# Shaping a nanobody against the pyocin activator PrtN

The target, pyocin activator protein PrtN from Pseudomonadota: MKSTFMALMLEYETADIPLMACCDKYFGLSYAKAASKARHQDLPVPCFRGGSQKSEWLINAHDLAEWLDQLKEQARHDHKRLKSSAA

The starting binder, a 122-residue nanobody: EVQLVESGGGLVQPGGSLTLSCAASGFSIINYEMAWYRQAPGKKRELVAGIDLDSDAIYMDSVKGRFTISRDNAKNSVYLQMNSLRAEDTAVYYCAAYLLPRSPGYEIIEYWGQGTLVTVSS

A model of the two together, with the target as the first chain:
Amino acid sequence: MKSTFMALMLEYETADIPLMACCDKYFGLSYAKAASKARHQDLPVPCFRGGSQKSEWLINAHDLAEWLDQLKEQARHDHKRLKSSAA
Amino acid sequence: EVQLVESGGGLVQPGGSLTLSCAASGFSIINYEMAWYRQAPGKKRELVAGIDLDSDAIYMDSVKGRFTISRDNAKNSVYLQMNSLRAEDTAVYYCAAYLLPRSPGYEIIEYWGQGTLVTVSS
């Protein structure tokens, strides 16, 4: 119902969300592991660095929102299927 | 030429009400998520309210129940109804528009207005 993009903007106050700030919550990873995966583009969401090679890894809030919405849609589908099967 | 023009700001007593308007020109808001931000002197700009393409709204905690964001795509405008105003609501209020790309990895396009001042005097 409510925009996941706007919800992320409200929570993080930036469209370029630091990977360190969100990696535990959304990927279940320490920053060291998340940064390693970001370097190889092995996370489910594209990651990029800011203006320098020493800049922290960032995730676009819209890209993260799109991935979260896919997870929510899959969960709704699985919930419906499992409840139907149990009947 | 893309423009967002805010209006409706002014001086109001505590407990009073104001309606802010944001008129867009140079683009249609129908495909944009729209938002109101505010910035008080010496403070960071903060998101006050957002509204998506389906007119579903989200609010910062301190304004829930007092402020209402709405959009009128036919008039190409977004509104912020502010009720029960408090001194801490004093700020410059900005309208923002976000175009969210269909493809991953593409940059978000954002437009901003120049702001309208709301002053709530004690």

Numbering runs sequentially along each chain, with no antibody scheme applied. Every structure and effect described here is computed, not measured.

The site on PrtN has two sides. One runs from Met1, Lys2 and Ser3 into a helix bearing the hydrophobic Phe5, Met6, Met9 and Leu10. The other is a more polar helix carrying His62, Asp63, Glu66 and Trp67, beside a loop containing Val45 and Pro46. Initially, the binder's CDR1 and CDR2 loops and framework Leu47 meet the first side, while CDR3 spans both. Each mutant is made from the running best, beginning with the starting design.

## The binder loops around target Met6 and His62

G50W, D56V, Y59F and L100A in the binder together weaken predicted binding to the target. Before the swaps, binder Gly50 and Tyr59 graze target Met6 and Leu10 respectively, binder Asp56 rests on target Met1, and binder Leu100 lies against target Phe5 and His62. The mutant cannot be placed reliably, so its contacts are unknown. Tryptophan may crowd CDR2 while alanine leaves a gap under CDR3, but this mutant cannot separate the effects.

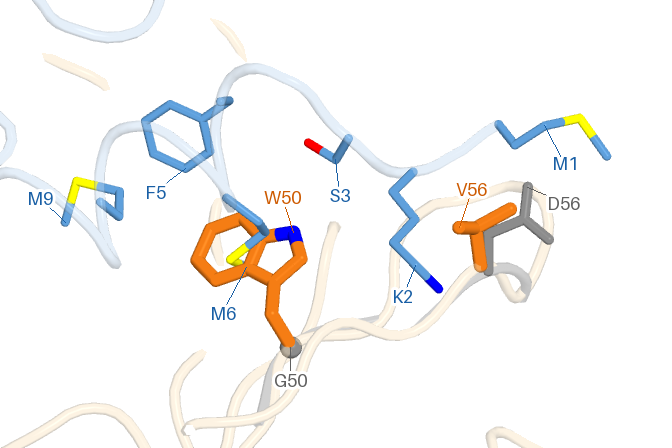
D56V and G50W laid onto the earlier pose, with old side chains gray, new ones orange, and target residues including Met1 and Met6 blue. Only one of the repeated predictions is pictured each time, with dashes for its possible hydrogen bonds; the text goes by what most predictions agree on, which may be fewer bonds.

If E33M, L100N, G105Y and Y106K go ahead, the running best is expected to remain the better binder. Glu33 in CDR1 hydrogen-bonds to target Ser3, a role methionine fills poorly, and asparagine puts a polar amide where binder Leu100 meets target Phe5. In CDR3, the Gly105 backbone bonds to target Asp63 and Tyr106 skims target Asn60. No dependable pose emerges, so any of these changes could be responsible.

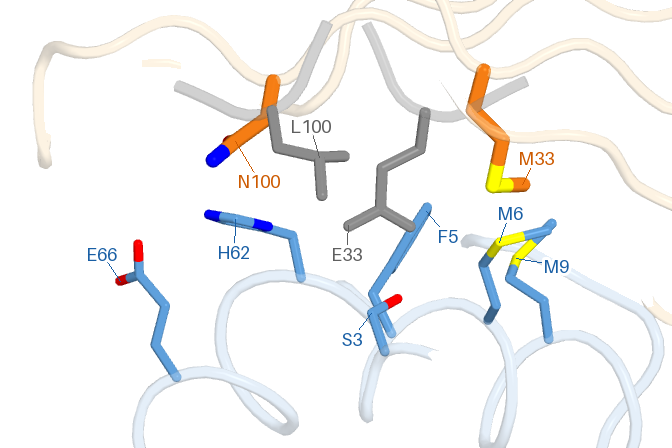
E33M and L100N, with target residues including Ser3, Phe5, Met6 and His62.

It is through P104I alone that the binder is next modified, and its predicted affinity falls. Pro104 in CDR3 only brushes target Asp63, and the mutant has no trustworthy placement, so contacts do not explain the loss. Proline restricts the backbone, and that restraint may matter in the loop as it stands.

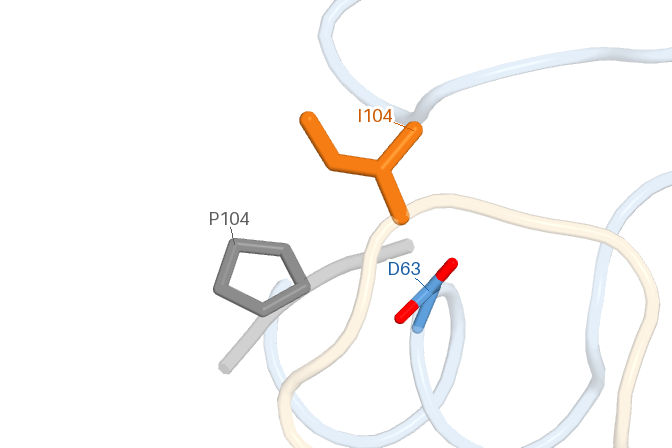
P104I laid onto the earlier pose beside target Asp63.

For L100P, P101G, S103Y and I108P, the prediction is a regression from the running best. Binder Leu100 and Ile108 both lean on target Phe5 and His62, and the backbone of binder Pro101 hydrogen-bonds to that histidine. Binder Ser103 has no consistent partner. Removing one proline and adding two probably reshapes CDR3, although the mutant's position is too uncertain to show how.

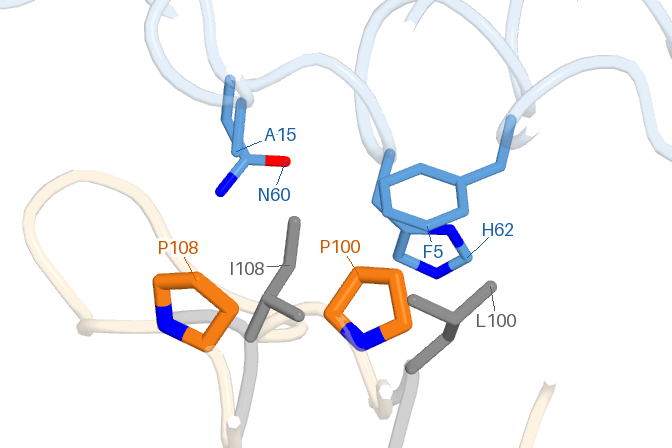
I108P and L100P laid onto the earlier pose near target Phe5, Asn60 and His62.

The model estimates that Y98N diminishes binding. Tyr98 in CDR3 sits against target Phe5 and Met6, both natural partners for an aromatic ring. Asparagine is shorter and more polar, so lost hydrophobic coverage is a reasonable inference, though no reliable pose confirms it.

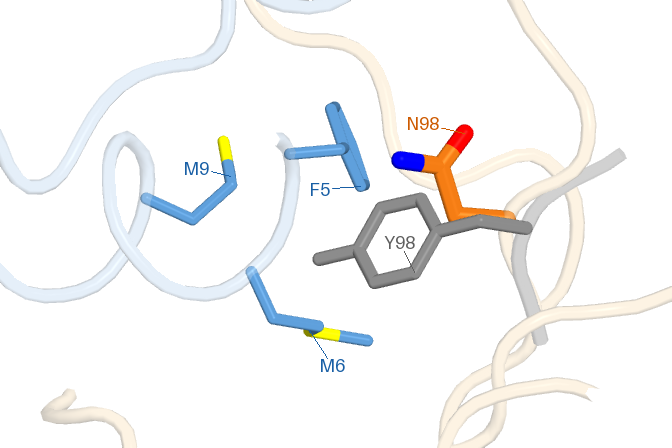
Y98N laid onto the earlier pose beside target Phe5, Met6 and Met9.

E33L, M34W, I58L and L100T in the binder weaken modelled binding. Leucine cannot keep the hydrogen bond from binder Glu33 to target Ser3, and tryptophan adds bulk at binder Met34, which scarcely reaches target Met6. Ile58 in CDR2 originally covers target Lys2, Met6 and Leu10, and leucine changes its branching. Threonine shortens the side chain facing target Phe5 and His62. With the complex unresolved, no single swap takes the blame.

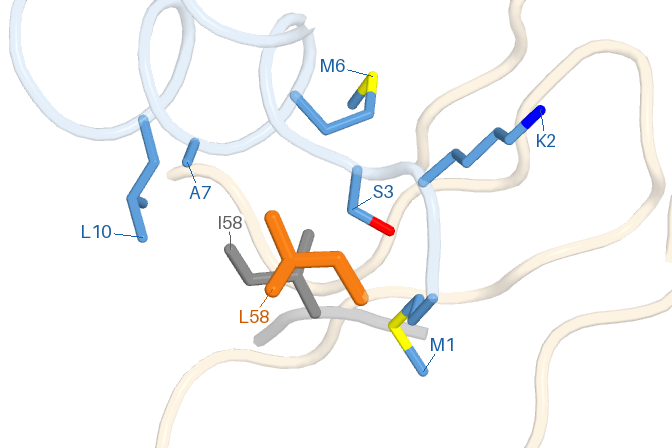
I58L, with target residues including Lys2, Met6 and Leu10.

If G50W goes ahead by itself, the running best is predicted to stay in front. This isolates a swap from the first mutant and shows that it is enough for a setback. Binder Gly50 lies just within reach of target Met6, and there may be no room for an indole ring there. The mutant finds no convincing pose, so crowding remains an inference.

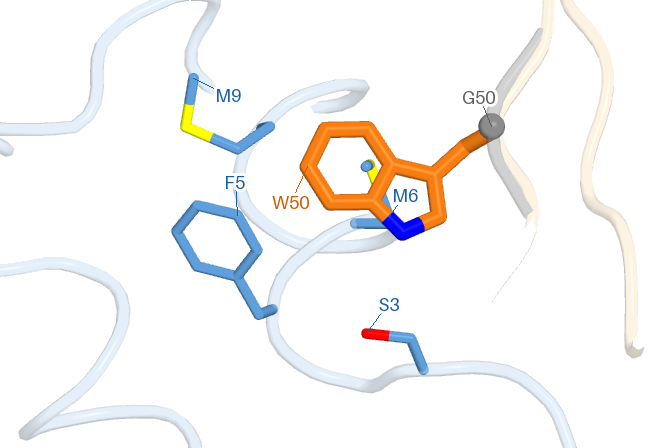
G50W laid onto the earlier pose near target Ser3, Phe5, Met6 and Met9.

## CDR3 along target Phe5, His62 and Asp63

Through Y59W, L100Y, P101A and Y106M, the binder's computed affinity falls. Binder Tyr59 and Tyr106 make only glancing contact with target Leu10 and Asn60 respectively, whereas binder Leu100 and Pro101 press against target His62. Tyrosine may fit poorly in the leucine's place, and alanine may loosen the backbone that bonds to the histidine. The new contacts cannot be established.

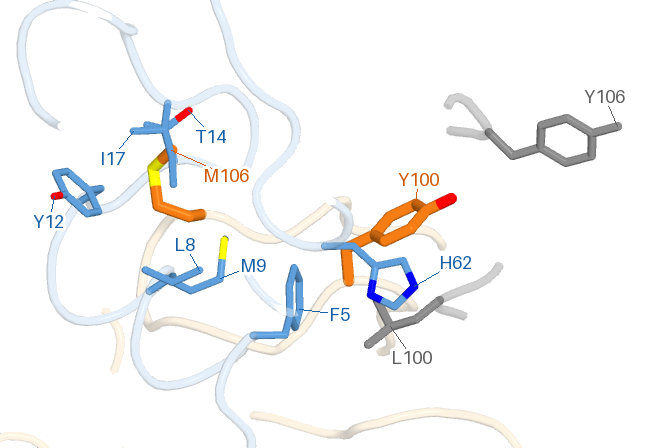
L100Y and Y106M laid onto the earlier pose, with target residues including Phe5, Met9 and His62.

The combination Y98F, P101R, G105A and I108W registers as a predicted step back from the running best. In the binder, it strips the hydroxyl from the ring facing target Phe5 and Met6, puts larger side chains beside target His62, and adds a methyl where the backbone bonds to target Asp63. Crowding or an altered loop shape is plausible, but there is no firm pose to inspect. The starting design is still the running best.

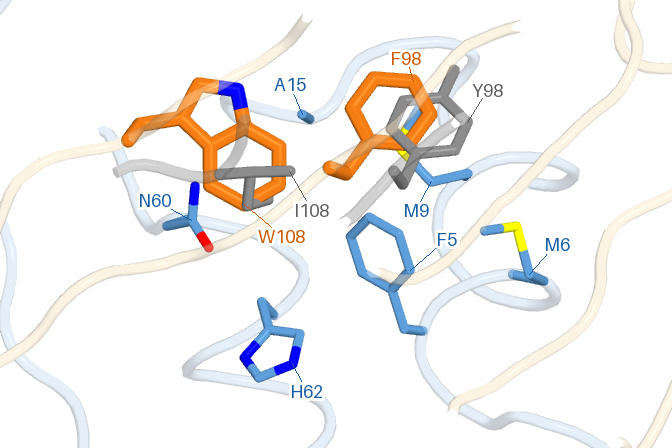
I108W and Y98F, with target residues including Phe5, Met6, Asn60 and His62.

The model estimates that D54G, Y59F, P104I and Y106G together boost binding, and all four are carried forward. Where binder Pro104 merely brushed target Asp63, Ile104 now nestles against target Pro46, Asp63, Glu66 and Trp67. The proline and tryptophan rings offer a suitable surface for a branched hydrocarbon. Binder Gly106 lightly touches target His62 and Asp63, binder Phe59 still grazes target Leu10, and binder position 54 remains without a steady partner. Meanwhile, binder Asp52 leaves target Ser3, and binder Ile108 leaves target Phe5 and Asn60.

Recall that P104I alone lowers predicted affinity, so its company matters. Perhaps the flexible Gly106 lets CDR3 bring the isoleucine into place, but no mutant isolates that effect, and the credit belongs to the group.

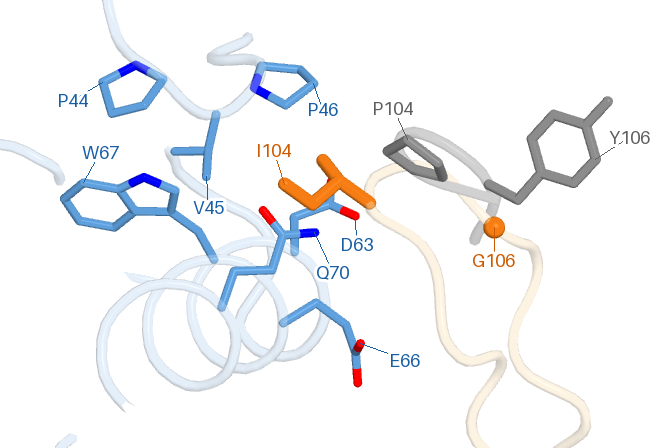
P104I and Y106G, with target residues including Pro46, Asp63, Glu66 and Trp67.

I108V in the binder strengthens predicted binding and joins the running best. Valine keeps isoleucine's contact with target His62, and elsewhere binder Ile58 picks up target Ala7. The side chain stays branched and hydrophobic while losing a carbon, which may let the binder settle more comfortably. The local contacts alone do not explain the gain.

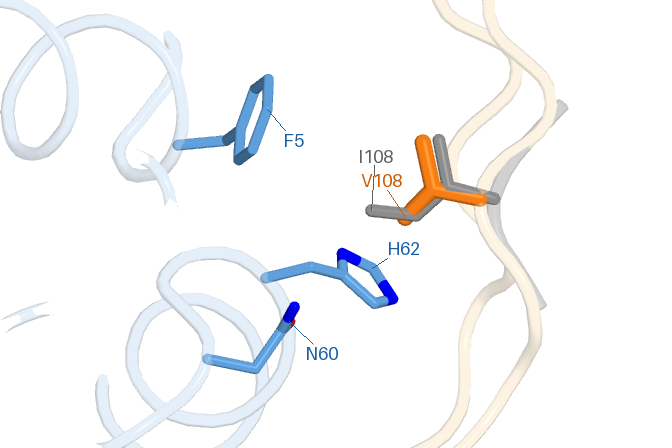
I108V beside target Phe5, Asn60 and His62.

If I104Y goes ahead, the running best is expected to be by far the better binder. Binder Tyr104 retains target Pro46 and Asp63 but loses Glu66 and Trp67, and a new contact between binder Val108 and target Phe5 does not compensate. The long, flat ring apparently fits this patch less well than compact isoleucine. A larger side chain can end up reaching less of the target.

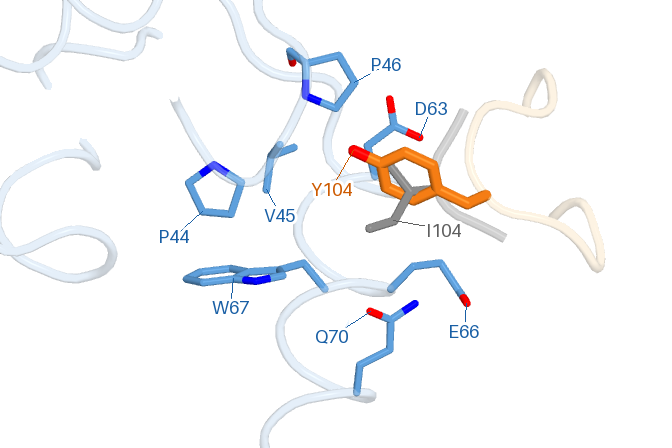
I104Y, with target residues including Pro46, Asp63, Glu66 and Trp67.

It is through V108G that the binder is modified next, and its predicted affinity falls sharply. Glycine removes the side chain resting on target His62, and the binder no longer has a well-defined placement. Lost packing and a floppier CDR3 could both contribute. The benefit of trimming isoleucine to valine does not extend to removing the side chain altogether.

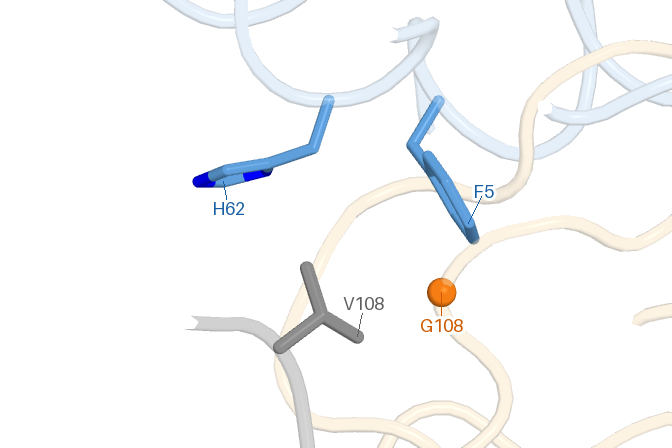
V108G laid onto the earlier pose beside target Phe5 and His62.

For E33W, S103R, I104N and G105K, the computed result is a large regression. In the running best, binder Glu33 bonds to target Ser3, while the backbones of binder Ser103 and Gly105 bond to target His62 and Asp63 respectively. Bulky replacements could disturb these bonds, and asparagine is a polar substitute for the isoleucine against target Pro46 and Trp67. No credible pose remains, and the causes cannot be separated.

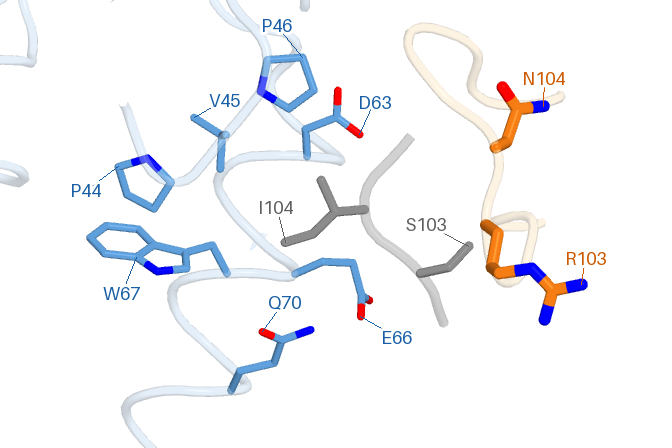
I104N and S103R laid onto the earlier pose, with target residues including Pro46, Asp63 and Trp67.

## The target's N-terminus and the His62 flank

The model estimates that I58Y boosts binding, and the swap is kept. Going in, Ile58 in CDR2 touches target Ala7 and Leu10. Tyr58 instead lies along target Lys2, Ser3 and Met6 and hydrogen-bonds to the Ser3 backbone. A ring with a polar tip seems well suited to this junction of hydrophobic helix and accessible loop backbone.

The neighbours shift too, so the new bond may be only part of the reason. Binder Glu33, Asp52 and Ile104 gain contact with target Met6, Ser3 and Val45 respectively. Binder Ala35 and Tyr98 release target Met6, and binder Asp56 releases target Lys2.

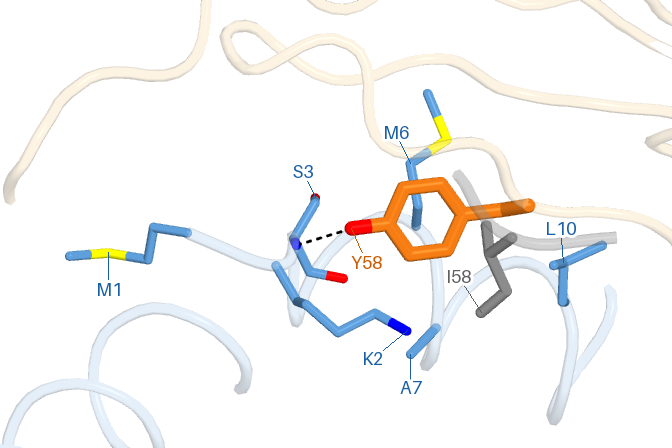
I58Y, with target residues including Lys2, Ser3, Met6, Ala7 and Leu10.

V108Q in the binder greatly weakens predicted binding. The compact valine against target His62 gives way to a longer, flexible, polar side chain, and the mutant cannot be positioned with any certainty. Taken with the isoleucine and glycine results, this suggests a preference for a small, branched hydrophobic residue.

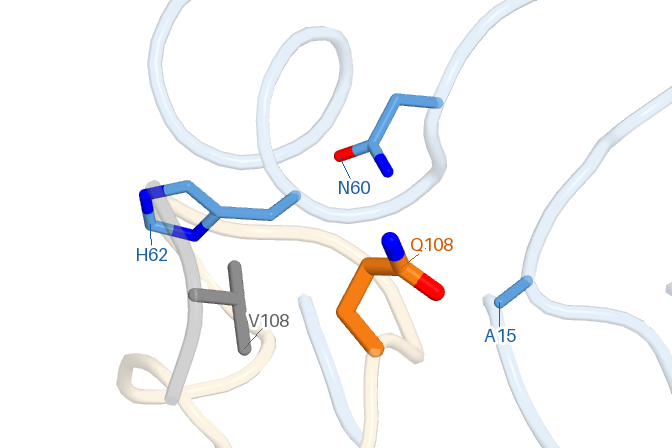
V108Q laid onto the earlier pose near target Ala15, Asn60 and His62.

## The whole interface

The best design overall carries D54G, I58Y, Y59F, P104I, Y106G and I108V. It is predicted to bind far better than the start, with moderate confidence in the modelled interface.

Its sequence: EVQLVESGGGLVQPGGSLTLSCAASGFSIINYEMAWYRQAPGKKRELVAGIDLGSDAYFMDSVKGRFTISRDNAKNSVYLQMNSLRAEDTAVYYCAAYLLPRSIGGEVIEYWGQGTLVTVSS

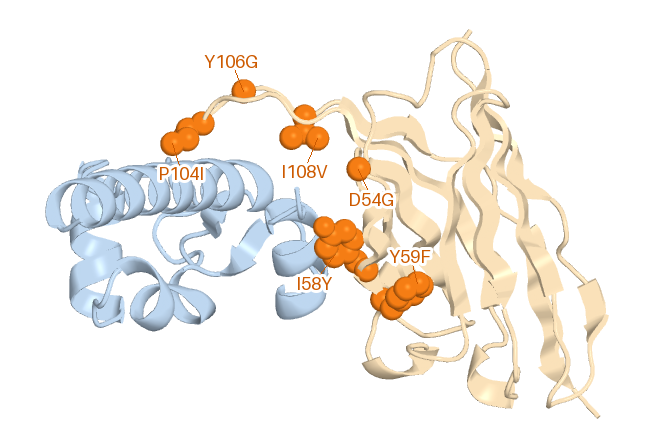
The final complex, with the target pale blue, the binder pale orange, and side chains that differ from the start as orange spheres.

At the target's N-terminus, the predictions favor packing combined with hydrogen bonding: tyrosine at binder position 58, with binder Glu33 and Asp52 also engaging target Ser3. Along the hydrophobic helix, binder Leu47 covers target Met9 and Leu10, and aromatic binder Tyr98 meets target Phe5.

In CDR3, they favor small, branched valine at 108 against target His62, and isoleucine at 104 against the target's Pro46 and Trp67 patch, the latter only with its accompanying swaps. Binder Leu100 bridges target Phe5 and His62, while the backbones of binder Pro101 and Gly105 bond to target His62 and Asp63. These residues look worth keeping, though they are only ever changed in groups.

The predictions argue against tryptophan at binder position 50, asparagine at 98, tyrosine at 104, and glycine or glutamine at 108. They also caution against dismissing a swap after one result, since it may fare differently once other positions change.